# Refining an antibody Fv against survivin

The surface this Fv covered on survivin from Decapoda centred on a short strand and an acidic loop, flanked by helices rich in lysine. Every structure here was modelled, and every verdict on binding is a prediction from those models rather than a measurement.

Survivin: MTDKNIFEMSAYEKRLKSFKKWPFSSDTGMSKEKMAAAGFYFTGSKKEPDLAKCFVCLKELDGWEEDDDPWDEHKKHAPYCQFIQLNKSEDTMTFQDMYDLEMHRQCNMITKILKKKLEEFKKQAEATREVLQSLV

Starting Fv: VH: EVQLLESGGGLVQPGGSLRLSCAASGFDLERQDMNWVRQAPGKGLEWVSSIDNSGYDTYYADSLKGRFTISRDNSKNTLYLQMNSLRAEDTAVYYCAREGLKGLLIWGQGTLVTVSS VL: QSVLTQPPSASGTPGQRVTISCTGTSSNIGDGSDVSWYQQLPGTAPKLLIYGNNYRPSGVPNRFSGSKSGTSASLAISGLRSEDFADYYCGTKDFSLNRWVFGGGTRLEIK

The two are predicted to dock like this:
């Protein structure tokens, strides 16, 4: 359901604008500008007010503190992230860099969908096994 | 208020199976990294398994040898641990815990699993 | 055998300061991974005491403090009280293996 929104989040400006209710002020290390530059967009709510998600690797993180560095935390928790591995500011990215990131984003989204479907199949298989065992 | 409540523990014989549940309230479980941690009587904490929120990836302690499966049911906001081929050394209190950036921030009260003939 | 090493016990008298160490390796504490500390009162579940090396959750008094240096972390408890009798565990996430590891625990006695 959020797939169209995450594609729009490939643009820094769109990620920045997503932080409408961000709990950290712009004069801290956790500014919305630094969050967006680190590849995050806001996905929080009243229940989870500091939840943020990377547009490439899809890692969602919360529990931020004012003196955190969003880039360093992203690298620590998701070192496999292709946005982190590219390690370029967005204003210096070539077209090839942007194309490669989009391909990785799509692969990551497809992988997530496949793993979710496999988990659903495993649940169905276990439920069927339990029924068959009860018939013996 | 944010809470985790485990259930489903009990007495089971070796080789048996048991499914533990962890009901979450006050937050959306599917958006959090969730963990199972166990503690054998008189012993320390031992990490068991985790499920992450980005790719639906699951991880398990090597000692489990593929006998346990972590899963979740988002419609019930509930985490599960399916335990198969249980052994005496699996006897422990099992806790679920919500992971944040900097630690296991919220713990449940635990449910006791006893594996004995 | 725990990957993180803690002394099995510690003791102090009311009002004193005690430190509990947690020694890891370059692949966990030494790689910049955060250390958290958990208090387990007798007969209860663990609860978060310190996260992110030195942050206290709401409700934890400031006489509890944490620190990290190199491959080691420390929990300091000042102004010891009889209710501090508990087991204390350090924990960290090993990001190379995507696993949590815990210390063996330290039983704190108040004399």
């Amino acid at each position: 359901m959020t797939d169209k929104n995450i594609f729009e989040m490939s643009a820094y400006e769109k990620r920045l604008k997503s932080f409408k209710k961000w709990p950290f002020s712009s004069d801290t290390g956790m500014s919305k500008e630094k969050m967006a530059a680190a590849g995050f967009y806001f996905t929080g709510s009243k229940k989870e007010p500091d939840l943020a998600k990377c547009f490439v690797c899809l890692k969602e993180l919360d529990g931020w503190e004012e003196d955190d560095d969003p880039w360093d935390e992203h690298k620590k928790h998701a070192p496999y992230c292709q946005f982190i591995q590219l390690n370029k500011s967005e204003d210096t990215m070539t077209f090839q860099d942007m194309y490669d990131l989009e391909m990785h984003r799509q692969c990551n989204m497809i992988t997530k969908i496949l793993k979710k479907k496999l988990e659903e199949f495993k649940k169905q298989a276990e439920a069927t096994r339990e029924v068959l065992q009860s018939l013996v | 208020e944010v809470q985790l409540l485990e259930s489903g523990g009990g007495l089971v014989q070796p080789g048996g199976s048991l499914r533990l549940s962890c009901a979450a309230s006050g937050f959306d479980l599917e958006r959090q990294d969730m963990n199972w941690v166990r503690q054998a009587p008189g012993k320390g904490l031992e990490w068991v398994s985790s499920i992450d929120n980005s790719g639906y990836d699951t991880y398990y302690a090597d000692s489990l040898k593929g006998r346990f499966t972590i899963s979740r049911d988002n419609s019930k906001n509930t985490l599960y641990l399916q335990m198969n081929s249980l052994r005496a050394e699996d006897t422990a209190v099992y806790y679920c815990a919500r992971e944040g950036l900097k630690g296991l921030l919220i713990w449940g009260q635990g449910t006791l699993v006893t594996v004995s003939s | 055998q725990s990957v993180l090493t803690q002394p099995p016990s510690a003791s102090g008298t009311p009002g004193q300061r005690v430190t509990i160490s947690c020694t890891g390796t370059s692949s966990n504490i030494g790689d910049g991974s955060d250390v958290s500390w958990y208090q387990q009162l007798p007969g209860t579940a663990p609860k978060l005491l310190i996260y992110g090396n030195n942050y206290r959750p709401s409700g934890v008094p400031n006489r509890f403090s944490g620190s990290k240096s190199g491959t080691s972390a420390s929990l300091a408890i000042s102004g010891l009280r009889s209710e501090d009798f508990a087991d204390y565990y350090c924990g960290t996430k090993d990001f190379s293996l995507n696993r949590w590891v815990f210390g063996g625990g330290t039983r704190l006695e108040i004399k």

Numbering runs sequentially along each chain, not by an antibody scheme. Binder residues are marked VH or VL, and all others are survivin's. Each step was made on the baseline, the best design up to that point.

## 1. VH Y56G and K102S

Following VH Y56G and K102S, predicted binding was far worse than at the start. VH Tyr56 in CDR-H2 had lain against Lys115, Lys116 and Glu119, while VH Lys102 in CDR-H3 had formed salt bridges with Asp68 and Glu73. Neither small replacement kept a steady contact, and either loss could have been responsible.

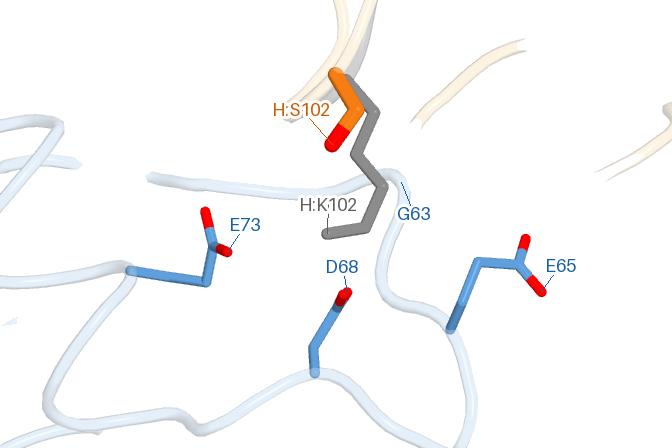
VH K102S near Glu65, Asp68 and Glu73, with the old side chain gray, the new one orange and survivin's residues blue. These views use one predicted model apiece and draw its polar contacts as dashes; the description keeps to bonds found in a majority of the models.

## 2. VH S54A, L101I and K102S, with VL F95H

This set was instructive because it sharply impaired predicted binding. VH Ala54 lost touch with Leu58 and VH Ile101 with Gly63, while VL His95 kept the phenylalanine's partners. VH Ser102 again gave up both salt bridges, which made the missing positive charge the likeliest culprit.

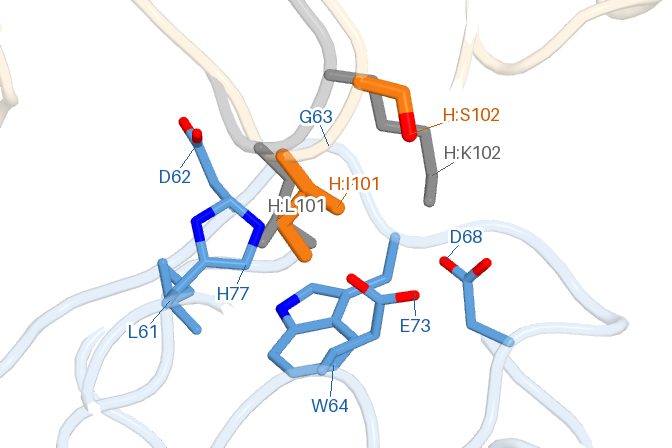
VH L101I and K102S beside Asp62, Trp64, Asp68, Glu73 and His77.

## 3. VH G26K with VL G32D

For VH G26K with VL G32D, the prediction was essentially no change, so the starting design stayed. VH residue 26 only grazed Lys47 either way. VL residue 32 hydrogen-bonded to Lys76 through its backbone, which aspartate could do as readily as glycine.

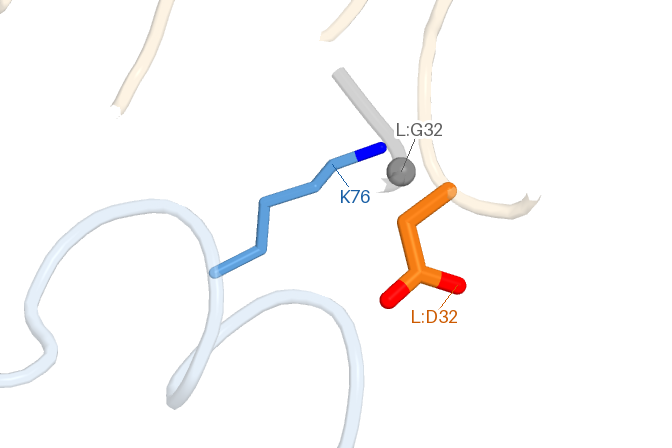
VL G32D beside Lys76.

## 4. VH R31S, S54A and G100S, with VL F95H

After these four replacements, survivin was predicted to be bound better, and all were carried forward. VH Arg31 had reached Thr43, Leu51 and Glu60; serine made just a hydrogen bond to Glu60. VH Ser100 rested against Asp62, which glycine had hardly reached. VH Ala54 kept Lys59, and VL His95 kept Lys76 and His77.

The contacts did not readily explain a gain that cost a salt bridge. Still, finding VH S54A and VL F95H in an improved design made them less likely causes of the loss in step 2.

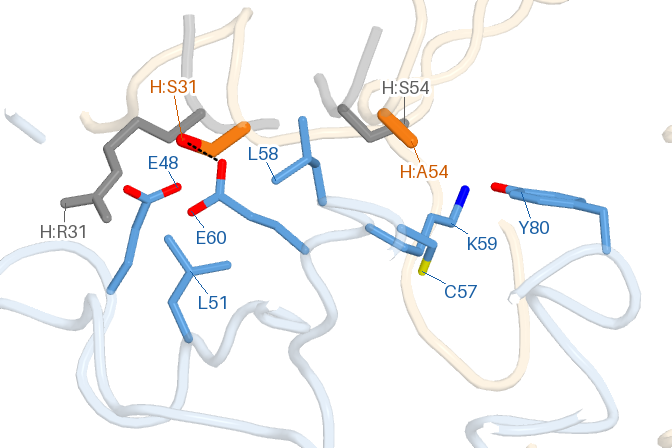
VH S54A and R31S among Leu51, Leu58, Lys59 and Glu60.

## 5. VH S31N and Q32Y

This CDR-H1 pair deserved a look because it improved predicted binding, becoming the baseline. VH Asn31 traded the serine's hydrogen bond for packing against Leu51 and Glu60. VH Gln32 had hydrogen-bonded to Glu48 and Asp62; the tyrosine lay against both and against Leu51. Covering that leucine amid the acids may have helped, as may a new hydrogen bond from VH Ser100 to Asp62.

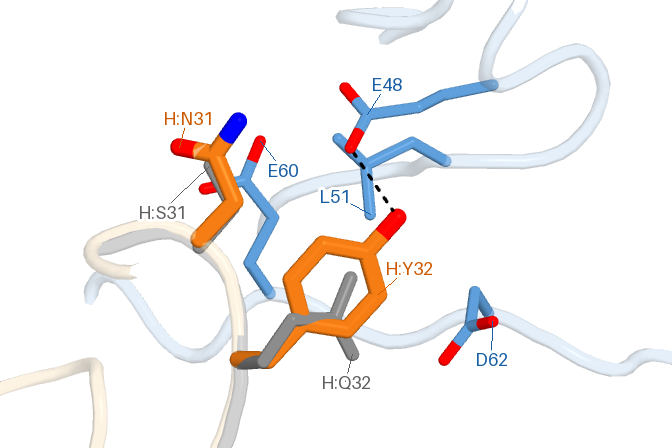
VH Q32Y and S31N with Glu48, Leu51, Glu60 and Asp62.

## 6. VH N53K and A54Y

For VH N53K with A54Y, the computed result was a large regression. VH Asn53 had hydrogen-bonded to the backbone of Glu60 and, through its own backbone, to Lys112. Lysine exchanged those bonds for a salt bridge with Glu60, while VH Tyr54 contacted Glu60 and Lys112 instead of Lys59. The pose shifted, suggesting that the larger pair did not fit despite the attractive charge.

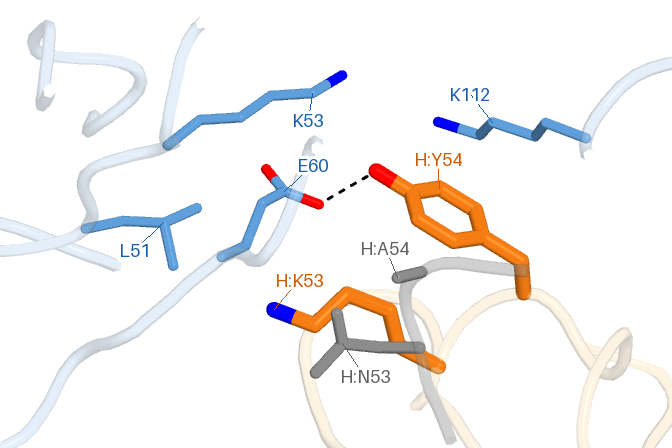
VH N53K and A54Y near Glu60 and Lys112, with the old binder laid onto the new pose.

## 7. VH N53R and E99Q

Following VH N53R and E99Q, predicted binding fell far below the baseline. The Fv could not be placed reliably, so there were no new contacts to interpret. VH Glu99 had only brushed Asp62, so suspicion fell on another long, basic side chain at VH position 53, although an indirect effect of VH E99Q remained possible.

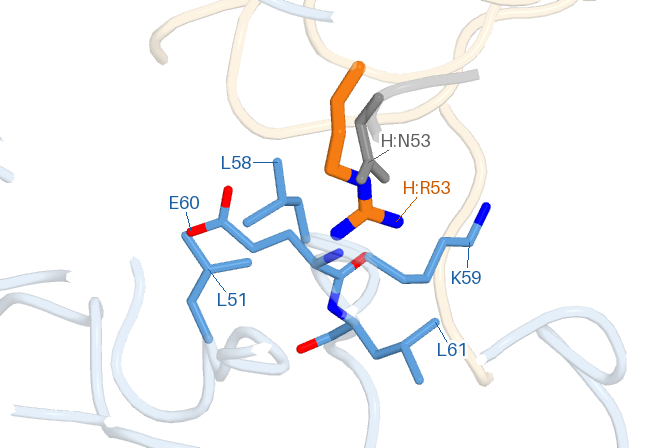
VH N53R near Leu58, Lys59 and Glu60, with the variant laid onto the earlier design's pose.

## 8. VH G55L and L101I

VH G55L with L101I merited attention because it improved modelled binding, and both were kept. VH Leu55 preserved the glycine's backbone hydrogen bond to Lys115 and added packing against Asn108. VH Ile101 retained the leucine's seat on Leu61 through Trp64 and His77, including its backbone hydrogen bonds, and also reached Glu73. Extra packing with the backbone bonds intact plausibly explained the gain.

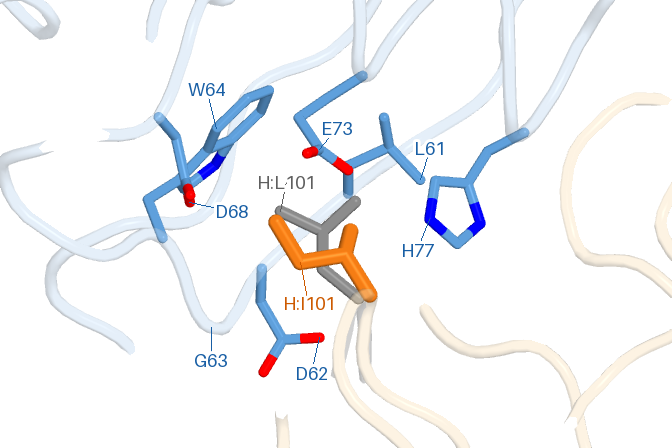
VH L101I among Leu61, Asp62, Trp64, Glu73 and His77.

## 9. VH F27Y, Y32S, N53S and A54V

The prediction for these four was a regression from the baseline. VH Tyr27 met Glu48 as phenylalanine had, and VH Val54 added Leu58. However, VH Ser32 surrendered nearly all the tyrosine's contact with Glu48, Leu51 and Asp62, and VH Ser53 lost Glu60. The two serines probably cost more than the added packing repaid.

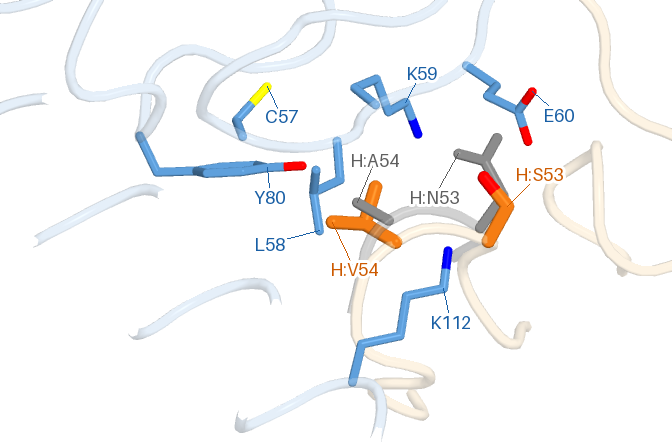
VH A54V and N53S beside Leu58, Lys59, Glu60 and Lys112.

## 10. VH G26K and D28Y

With VH G26K and D28Y, survivin was expected to be bound about as well as before, and the baseline stood. VH Lys26 again only skimmed Lys47. VH Tyr28 removed a negative charge near Glu48 and made a backbone hydrogen bond to it, but that repulsion had apparently mattered little.

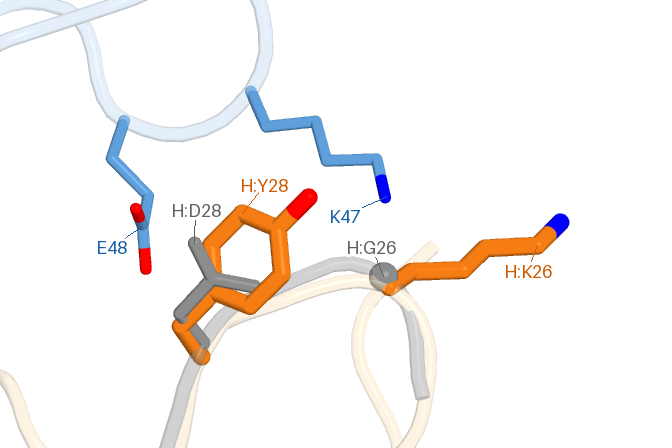
VH D28Y and G26K near Lys47 and Glu48.

## 11. VH A54F with VL Y55T

This pair was informative because it greatly weakened predicted binding. VH Phe54 lay against Cys57, Tyr80 and Asn108, abandoning the alanine's contacts with Lys59 and Lys112. VL Thr55 lost the tyrosine's packing with Glu65 and hydrogen bond to Asp67. CDR-H3 also lost contacts with Asp62 and Asp68. As in step 6, an aromatic ring at VH position 54 may have been too bulky, though the VL loss could have mattered as much.

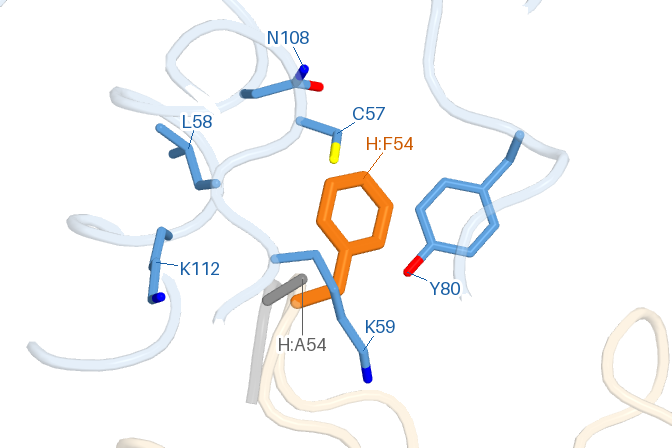
VH A54F among Cys57, Lys59, Tyr80 and Asn108.

## 12. VH N53V with VL Y55R

For VH N53V with VL Y55R, the computed verdict was no real change, and neither was retained. VH Val53 lost the hydrogen bond to Glu60's backbone but still lay against that residue and bonded to Lys112. VL Arg55 formed salt bridges with Asp67 and Asp68, while VH Lys102 switched its bridge from Asp68 to Glu65. Gains and losses may have cancelled.

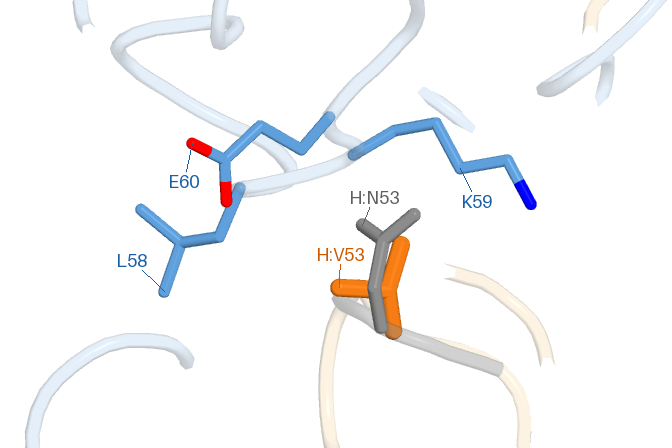
VH N53V beside Leu58, Lys59 and Glu60.

## 13. VH S100T with VL D34Y

Following VH S100T and VL D34Y, predicted binding roughly matched the baseline, which stayed in place. VH Thr100 still touched Asp62 but lost the hydrogen bond. VL Asp34 had paired with Lys76 while sitting close to the like-charged Glu73. Tyrosine lay against both and hydrogen-bonded to Glu73, seemingly a fair exchange for the salt bridge.

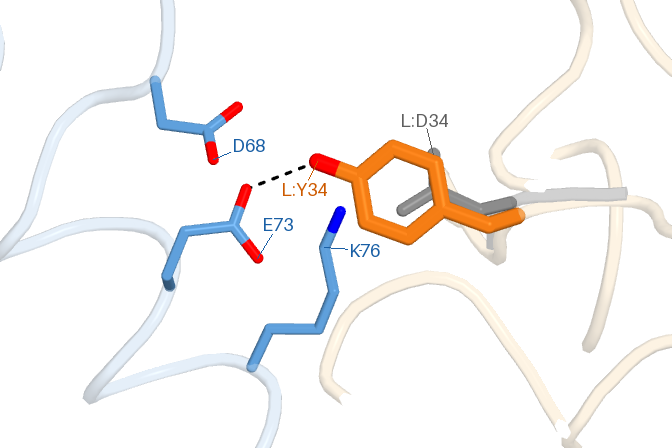
VL D34Y near Asp68, Glu73 and Lys76.

## 14. VH I101L with VL H95F

These two reversions were worth examining because they left predicted binding about level; neither was adopted. VH Leu101 lost contact with Glu73 and its backbone bond to His77. VL Phe95 kept its packing but lacked the histidine's hydrogen bond to the backbone of Lys76. This hinted that VH G55L had mattered more in step 8, though it was never tested alone.

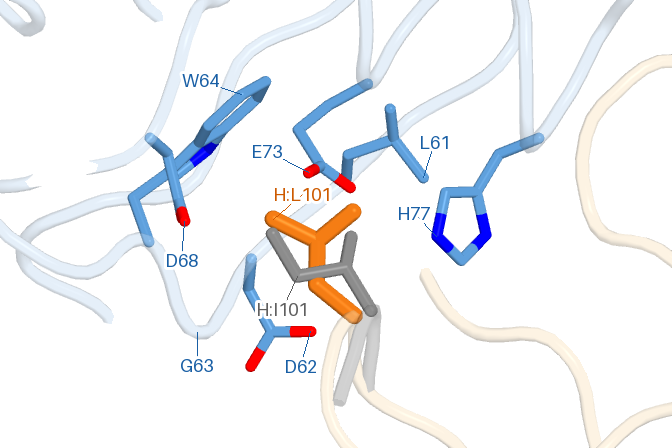
VH I101L among Leu61, Asp62, Trp64, Glu73 and His77.

## The resulting design and what survivin asked of it

The best design came from step 8 and was predicted to bind far better than the start, with a confidently modelled interface. It carried VH R31N, Q32Y, S54A, G55L, G100S and L101I, plus VL F95H.

Final Fv: VH: EVQLLESGGGLVQPGGSLRLSCAASGFDLENYDMNWVRQAPGKGLEWVSSIDNALYDTYYADSLKGRFTISRDNSKNTLYLQMNSLRAEDTAVYYCARESIKGLLIWGQGTLVTVSS VL: QSVLTQPPSASGTPGQRVTISCTGTSSNIGDGSDVSWYQQLPGTAPKLLIYGNNYRPSGVPNRFSGSKSGTSASLAISGLRSEDFADYYCGTKDHSLNRWVFGGGTRLEIK

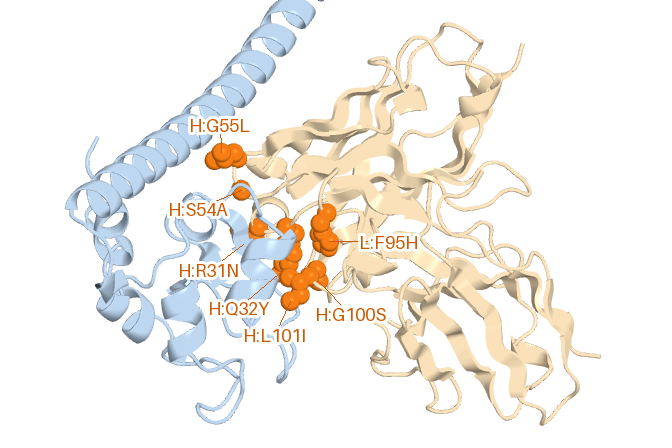
The final complex, with survivin pale blue, the Fv pale orange and side chains that differ from the start as orange spheres.

Because replacements always came in groups, preferences at single positions remain inferences. The predictions favored leucine or isoleucine at VH 101, seated against Leu61, Trp64 and His77, and lysine at VH 102 facing Asp68 and Glu73. Tyrosine or arginine at VL 55 suited the same acidic loop. In CDR-H1, they favored VH Asn31 and Tyr32 covering Leu51. In CDR-H2, they favored compact asparagine or valine at VH 53 and a small residue at VH 54, followed by VH Leu55 and Tyr56 along the lysine-rich helix.

The predictions argued against long basic side chains at VH 53, aromatic rings at VH 54, and trimming VH Tyr32, VH Tyr56, VH Lys102 or VL Tyr55 to small residues. Replacements at VH 26, VH 28 and VL 32 made little predicted difference.